The target is a Microbacteriaceae transcriptional regulator with an AbiEi antitoxin domain of a type IV toxin-antitoxin system.

Target sequence: MASRLSPVLSALDLPWEELQAARLDGEVFAIDDCFSPIDEFERGTHRGMSLAATVSHKLIAERRTAAWIHGARANPPVVHQLCVSLSARAHVPWNPRIAVREVVITAEEILSIGGFAVTTPMRTVLDYLRTSAEFDEDDATEVRALMQLARLDPATCREQIASRRNLPGKQRALQRLMTLESTVRS

Starting minibinder: MSIYEMDDGVIPFLLELAQEGNIDIIIERYANSEEARAYYREVLEDLLENSDDLDEEDKEAIREILRALQ

In silico complex, binder last:
């Protein structure tokens, strides 16, 4: 039985020096810390595979990292934003390329993309709206892209936020969502 | 020492545990490091002092957690 070579290559597949030589020769392109053959078209599955090759499987991609995997953001964040469920706590060694939060999250809020756990577009939008300190125009653009690609109903997003009792940042998230709706009409 | 960043979205879950009489679970499982204790103390003190939306049951739950975090 023949196996196809992985569309995403890491140091687990070839020595790093060979991957860099292939990149310089124009045979592969970089996806985060991994590489893909030049004849592949980068998709969310490639992005998820790149994390699966380099980051603990116990972690879940969230916020900007999830937005990147979903296609709402062109470039991976320099520091990946990941989380772990309070109910499934795990020891994660320190790593300067990742930031890990402990969160309340349910299985319904998690997808597997390229073999890596990623927050759903809905959860990703809600996290952006609630947790961004500044919520600048780049954040707004990424949220609009998430909502568009996943065809998220703004009223359902609003209900999800409004129903959370005692949630810090709830009113700020609702206001940000309302502002996004008013600028998208037409 | 924990490398985890804390998320204040956990607060409603902690209040629910306290209201169900489960302070020991909070301390033993969720606020079991100095960093977690300090973080939750700061967030809960801020909520108690600055929030307009807490009913008295929520305020008492916050106070119970804060006493246990001392």
């Amino acid at each position: 039985m023949a196996s196809r070579l992985s569309p995403v290559l890491s140091a687990l597949d070839l020595p790093w020096e060979e991957l860099q030589a292939a990149r310089l020769d124009g045979e592969v392109f970089a996806i985060d810390d991994c590489f893909s053959p030049i004849d592949e078209f980068e998709r969310g599955t490639h992005r998820g595979m790149s994390l699966a090759a380099t980051v603990s499987h116990k972690l879940i991609a969230e916020r900007r990292t999830a937005a990147w995997i979903h296609g709402a953001r062109a470039n991976p964040p320099v520091v990946h934003q990941l989380c772990v469920s309070l109910s499934a706590r795990a020891h994660v060694p320190w790593n300067p390329r990742i930031a890990v939060r402990e969160v309340v999250i349910t299985a319904e809020e998690i997808l597997s993309i390229g073999g890596f756990a990623v927050t759903t577009p809905m959860r990703t939008v809600l996290d952006y709206l609630r947790t961004s300190a500044e919520f600048d125009e780049d954040d707004a653009t990424e949220v609009r892209a998430l909502m568009q690609l996943a065809r998220l109903d703004p009223a359902t997003c609003r209900e999800q936020i409004a129903s959370r009792r005692n949630l810090p940042g709830k009113q700020r998230a609702l206001q940000r969502l309302m502002t996004l709706e008013s600028t998208v009409r037409s | 020492m924990s490398i985890y960043e804390m998320d204040d979205g956990v607060i409603p879950f902690l209040l629910e545990l306290a209201q169900e009489g489960n302070i020991d679970i909070i301390i033993e499982r969720y606020a079991n490091s100095e960093e977690a204790r300090a973080y939750y103390r700061e967030v809960l003190e801020d909520l108690l002092e600055n929030s307009d939306d807490l009913d008295e049951e929520d305020k008492e739950a916050i106070r119970e957690i804060l006493r246990a975090l001392q």

All structures and binding outcomes here are computed predictions, not measurements.

## Round 1: S2->T

Binder S2, in the N-terminal loop, has no lasting contact with the target. Would you call S2->T a gain or a loss for predicted binding?

Result: Seemingly a loss, so the starting design stays. The variant cannot be placed reliably on the target, and the contacts do not explain why one added methyl group matters.

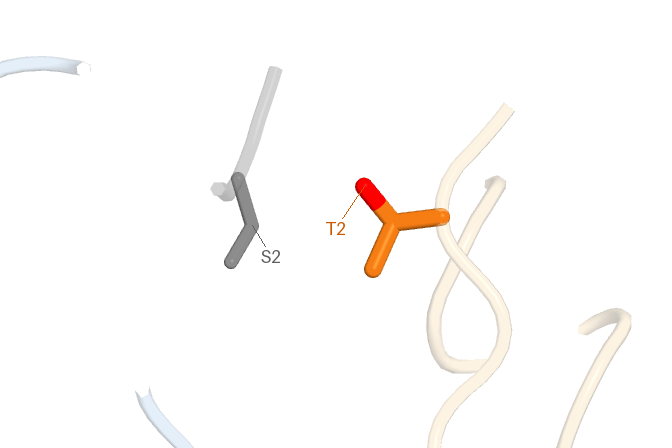
S2->T laid onto the earlier pose, with the old side chain gray and the new one orange; target residues, blue in close-ups, are too distant to draw. Dashes in these pictures mark polar contacts in a single prediction; the text follows the consensus of the predictions, so the two can differ.

## Round 2: D7->Y

Binder D7, just before helix 1, rests against target R101 and V103 and forms salt bridges with R101 and R130. How would you rate D7->Y?

Result: Very harmful to predicted binding, and it is dropped. No dependable pose emerges. Bulky, neutral tyrosine probably cannot replace a compact negative charge between two arginines.

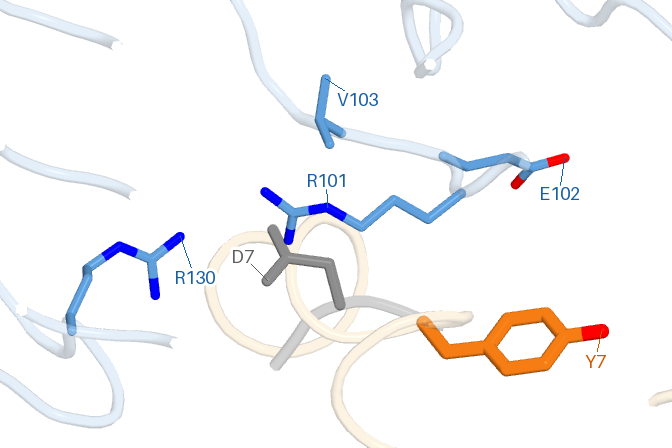
D7->Y with target R101, E102, V103 and R130.

## Round 3: S2->T, Y4->I, E5->M

In the binder's N-terminal loop, S2 is free, while Y4 touches target V84, V92, V100 and E102 and hydrogen-bonds to the A90 backbone. Binder E5 leans on target R101 and pairs its backbone with V100 and E102. Do S2->T, Y4->I and E5->M leave predicted affinity intact?

Result: No, predicted affinity increases, and all three are kept. Binder T2 lies against target V92, pairs backbones with it, and hydrogen-bonds to the backbones of P93 and N95. Binder I4 retains target V92, V100 and E102, M5 preserves the contacts of E5, and M1 reaches target H91.

Since S2->T fared worse alone, its new bonds may depend on its neighbors. Smaller isoleucine could let the loop settle closer, but no single mutation can be credited.

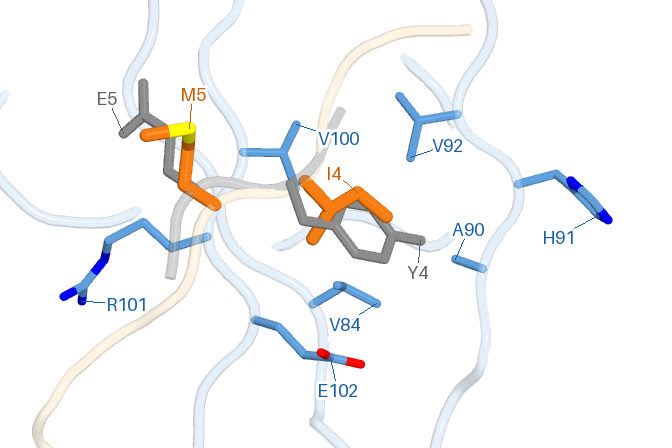
Y4->I and E5->M with target V84, A90, V92, V100, R101 and E102.

## Round 4: T2->D, D8->L, F13->H

Binder T2 holds the target's V92 loop. In binder helix 1, D8 forms a salt bridge with target R130 and touches P168, while F13 sits against L86 and V104. Gain, loss or no change from T2->D, D8->L and F13->H?

Result: A large predicted loss, and the round 3 design stays. The binder's position becomes uncertain. Removing a salt bridge or making either hydrophobic contact more polar could be responsible.

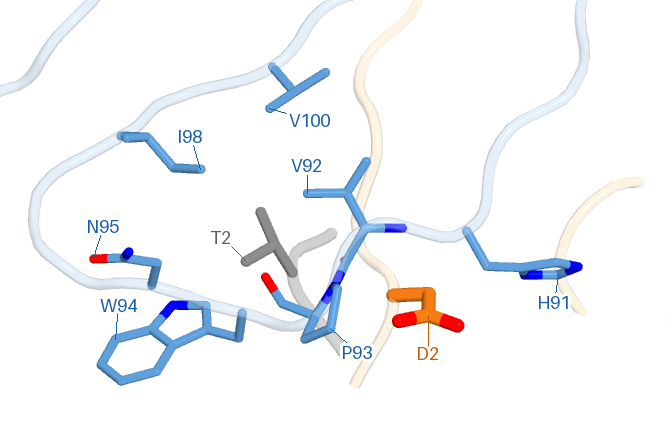
T2->D with target H91, V92, P93, W94, N95, I98 and V100.

## Round 5: D58->R

Binder D58, in helix 4, forms a salt bridge with target R165 and both touches and hydrogen-bonds to N166. Should you prioritize D58->R when choosing binders to make?

Result: No, predicted binding falls sharply, and D58 stays. No trustworthy pose is found. A long, positive side chain facing target R165 probably turns attraction into repulsion.

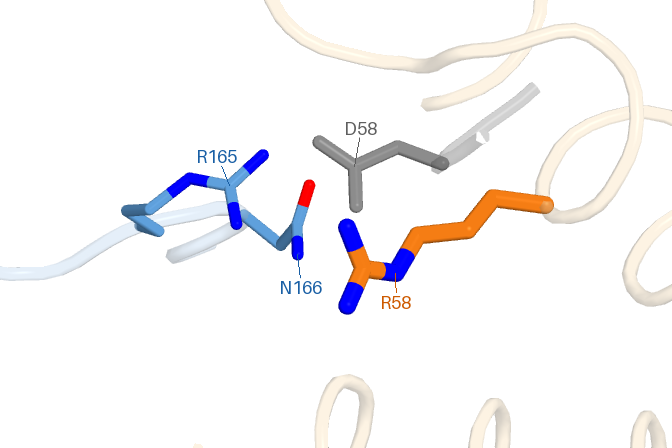
D58->R with target R165 and N166.

## Round 6: D8->S, G9->A, D58->Q

Binder D8 and D58 pair with target R130 and R165, respectively. Binder G9, in helix 1, only grazes target V104, R130 and L167. Are D8->S, G9->A and D58->Q a gain or a loss, in your view?

Result: Seemingly a large loss in predicted binding, and none is kept. The complex has no reliable arrangement. Two charges that complemented arginines vanish together, and alanine may crowd the space glycine left open.

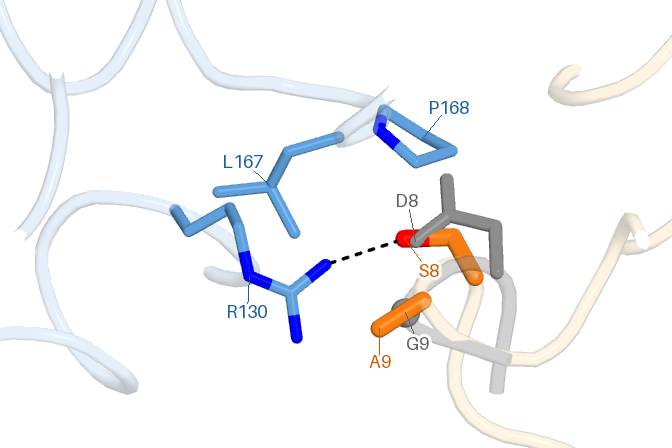
D8->S and G9->A with target R130, L167 and P168.

## Round 7: I4->H

Binder I4 nestles against target V92, V100 and E102. How would you rate I4->H?

Result: Most likely harmful to predicted binding, so I4 stays. Binder H4 hydrogen-bonds to target E102 but gives up both valines. Binder M6 and D7 also gain contacts with E102, while T2 loses its bonds to target V92 and N95, and binder D53 loses a salt bridge with target K170.

Tyrosine and isoleucine both covered the valines, which suggests that hydrophobic contact is worth more here than an added polar bond.

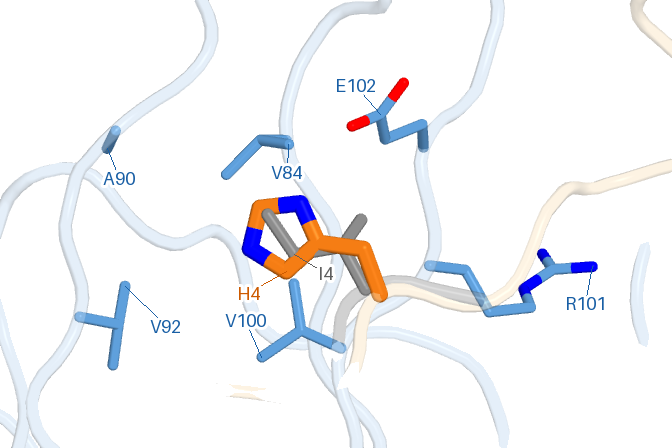
I4->H with target V84, A90, V92, V100, R101 and E102.

## Round 8: L15->I, R29->H, L66->I

Binder L15, in helix 1, touches target N166, and the backbone of binder R29, in helix 2, hydrogen-bonds to target R89. Binder L66, in helix 4, has no regular target partner. Do L15->I, R29->H and L66->I leave predicted affinity intact?

Result: No, predicted affinity rises, and all three join the best design so far. Binder I15 still touches target N166, while H29 and I66 make no persistent contact. The contacts do not explain the gain, though removing an arginine might ease repulsion from this arginine-rich surface.

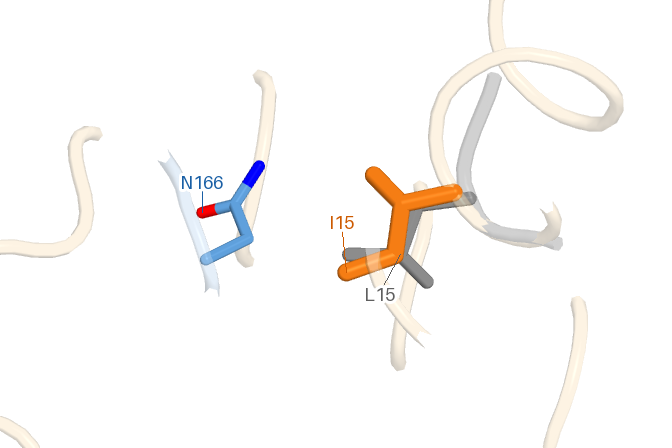
L15->I with target N166.

## Round 9: D7->M, F13->H, D53->E

Binder D7 bridges target R101 and R130, and F13 covers target L86 and V104. Binder D53, in the loop before helix 4, pairs with target K170. Gain, loss or no change from D7->M, F13->H and D53->E?

Result: A large predicted loss, and the round 8 design stays. No convincing pose is obtained. Glutamate preserves the charge at 53, so the neutral position 7 and more polar position 13 are likelier suspects.

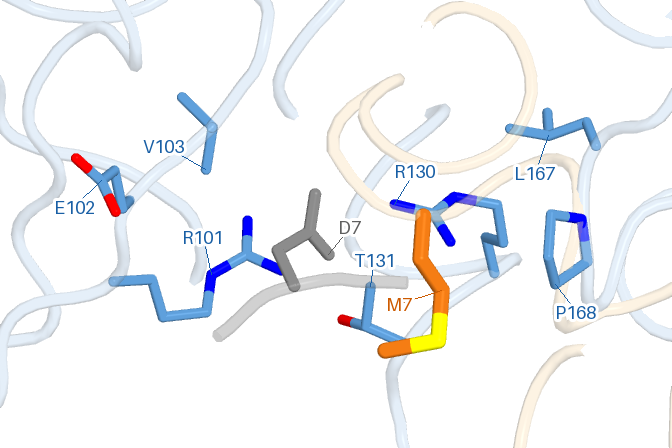
D7->M laid onto the earlier pose, with target R101, V103, R130 and P168 among those drawn.

## Round 10: D58->Q

Binder D58 still engages target R165 and N166. Should you prioritize D58->Q on its own?

Result: No, predicted binding drops steeply, and the mutation is discarded. Binder Q58 keeps a hydrogen bond to target N166 but loses the close fit against it and the R165 salt bridge. New contacts from binder P12 to target N166 and binder H29 to target R89 do not compensate. Glutamine is both neutral and longer, and either property may contribute.

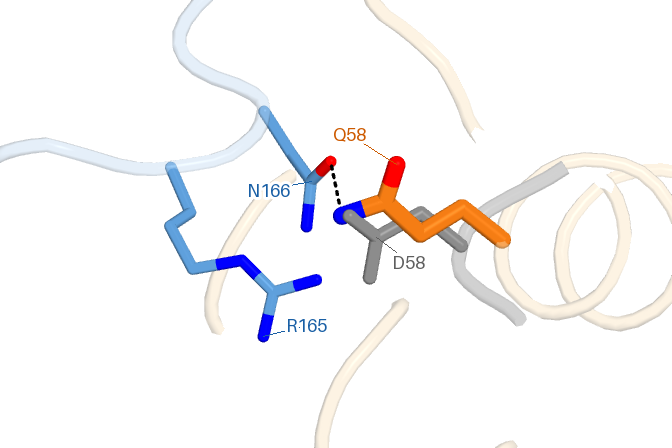
D58->Q with target R165 and N166.

## Round 11: D7->T

Binder D7 lies against target V103, paired with R101 and R130. Would you call D7->T a gain or a loss?

Result: Seemingly a large loss in predicted binding, so D7 stays. The binder has no well-defined placement. Threonine is close to aspartate in size, so its sharing tyrosine's fate points to the missing charge more than to bulk.

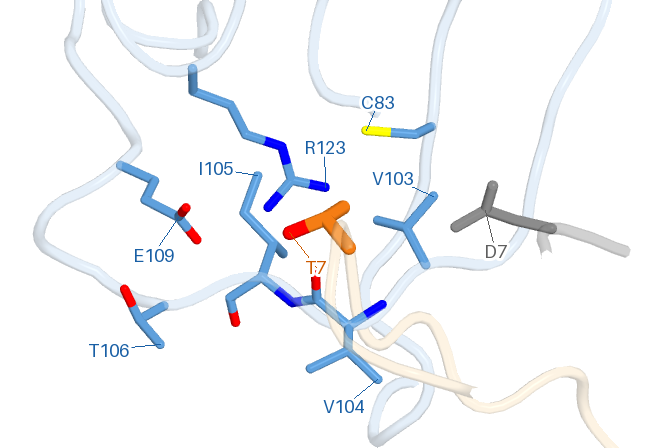
D7->T laid onto the earlier pose, with target V103, V104, E109 and R123 among those drawn.

## Round 12: L54->A, D55->M, D58->R

In the binder loop before helix 4, L54 touches target N166 and D55 forms a salt bridge with R165, an arginine it shares with binder D58. How would you rate L54->A, D55->M and D58->R?

Result: Very harmful to predicted binding, and all are dropped. The pose is unresolved. Target R165 loses both acidic partners, but D58->R was already damaging alone, so little can be learned about the other two mutations.

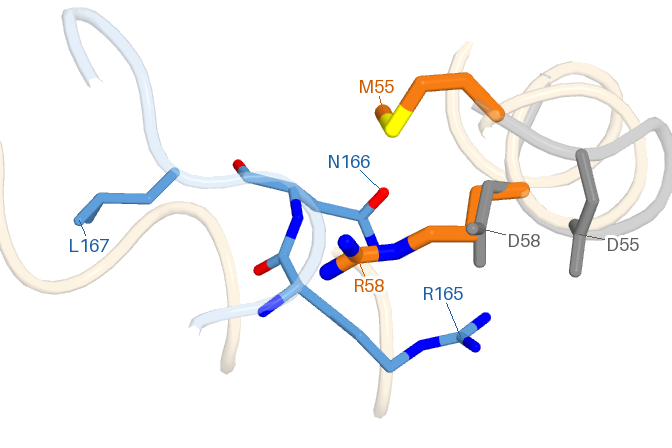
D58->R and D55->M laid onto the earlier pose, with target R165, N166 and L167.

## Round 13: D7->E, G9->L, D53->I

Binder D7 pairs with target R101 and R130, and binder D53 with target K170. Binder G9 just brushes target V104, R130 and L167. Do D7->E, G9->L and D53->I leave predicted affinity intact?

Result: No, predicted affinity plunges, and none is kept. No credible pose appears. Glutamate may reach too far, leucine may not fit, and isoleucine cannot pair with lysine; these effects cannot be separated.

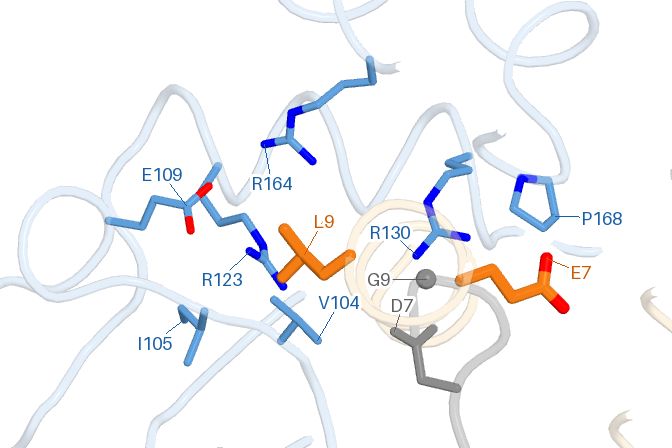
D7->E and G9->L with target V104, R123, R130, R164 and P168 among those drawn.

## Round 14: I3->P

Binder I3, in the N-terminal loop, now makes only glancing contact with target V100. Gain, loss or no change from I3->P?

Result: A predicted gain, and P3 enters the best design so far. It rests against target W94, while binder T2 adds contact with target I98. The W94 contact fades in later models, so proline may help mainly by stiffening the loop.

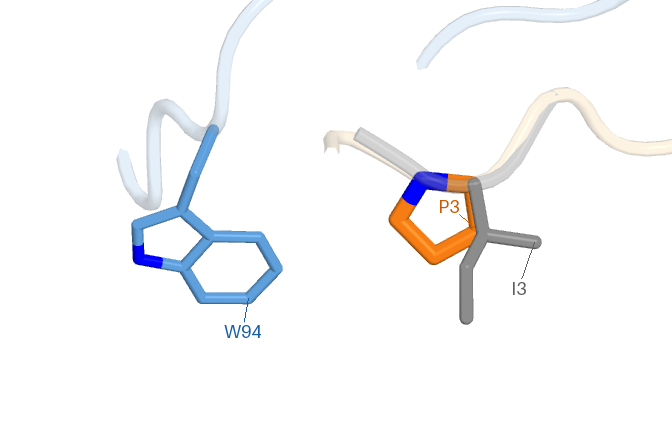
I3->P with target W94.

## Round 15: L54->P

Binder L54 touches target N166 from the loop between helices 3 and 4. Should you prioritize L54->P?

Result: Yes, predicted binding rises, and P54 is carried forward. It still touches target N166, and binder D53 gains a hydrogen bond to that residue's backbone. The backbone of binder H29 also bonds to target R89. Proline probably steadies the loop in a shape that presents its aspartates well.

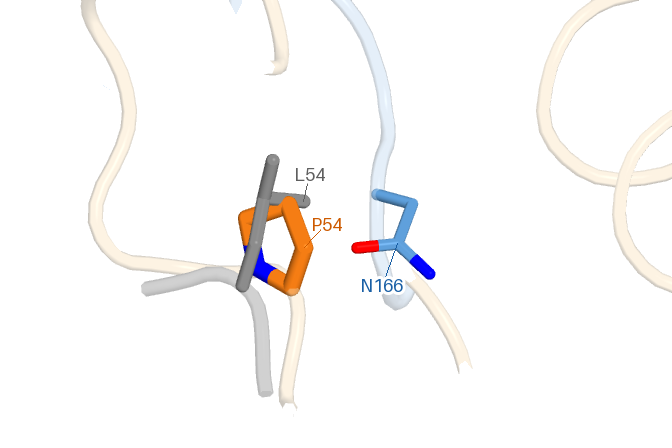
L54->P with target N166.

## Round 16: P3->D, M5->S, D58->S

Binder P3 now only skims target V100. Binder M5 leans on target R101 and pairs backbones with V100 and E102, while D58 holds target R165 and N166. Are P3->D, M5->S and D58->S a gain or a loss?

Result: Seemingly neither; predicted binding is about level, and the round 15 design stays. Binder D3 remains peripheral. S5 leaves target R101 but keeps the backbone pairing and adds a hydrogen bond to the V100 backbone. Binder S58 retains only a hydrogen bond to target N166. Elsewhere, binder D53 settles against target K170, while T2 and P54 lose touch with target I98 and N166, respectively.

The salt bridge at 58 is therefore dispensable in this setting. Small serine may fit better than glutamine, or the other changes may compensate.

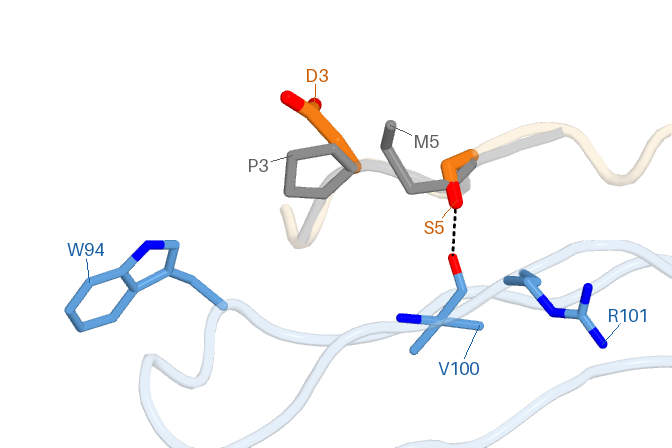
M5->S and P3->D with target W94, V100 and R101.

## What this target wants

The best design overall comes from round 15 and is predicted to bind far better than the start. It carries S2->T, I3->P, Y4->I, E5->M, L15->I, R29->H, L54->P and L66->I.

Final sequence: MTPIMMDDGVIPFLIELAQEGNIDIIIEHYANSEEARAYYREVLEDLLENSDDPDEEDKEAIREIIRALQ

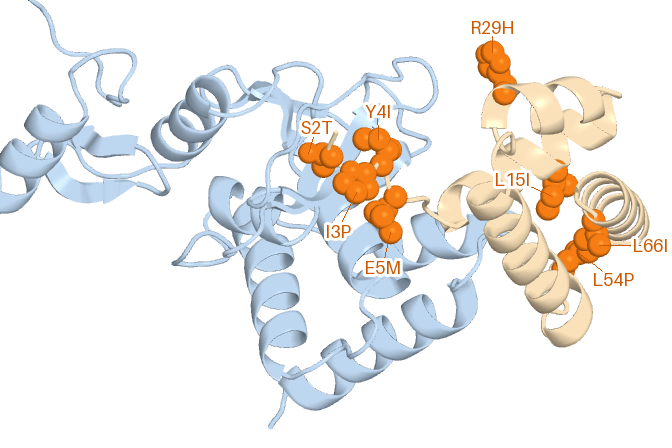
The final complex, with the target pale blue, the binder pale orange and side chains that differ from the start as orange spheres.

The predictions favor an N-terminal loop that pairs backbones with target V92, V100 and E102. Binder position 4 suits a hydrophobic side chain over the two valines, and T2 makes its bonds alongside I4. Position 5 keeps its backbone pairing with varied side chains.

They also favor acids facing the target's positive charges: binder D7 at R101 and R130, D8 at R130, D53 at K170, and D55 and D58 at R165. Single mutations support D7 and D58 directly, while the evidence for the others is less direct.

Hydrophobic binder residues complete the modelled interface, with V10, F13 and Y30 against target L86, and I11 and V43 against P168. Proline is favored at loop positions 3 and 54.

The predictions argue against neutralizing position 7, placing histidine at 4, or placing arginine or glutamine at 58. Enlarging G9 and making F13 more polar also look risky, though both were tried only in combinations.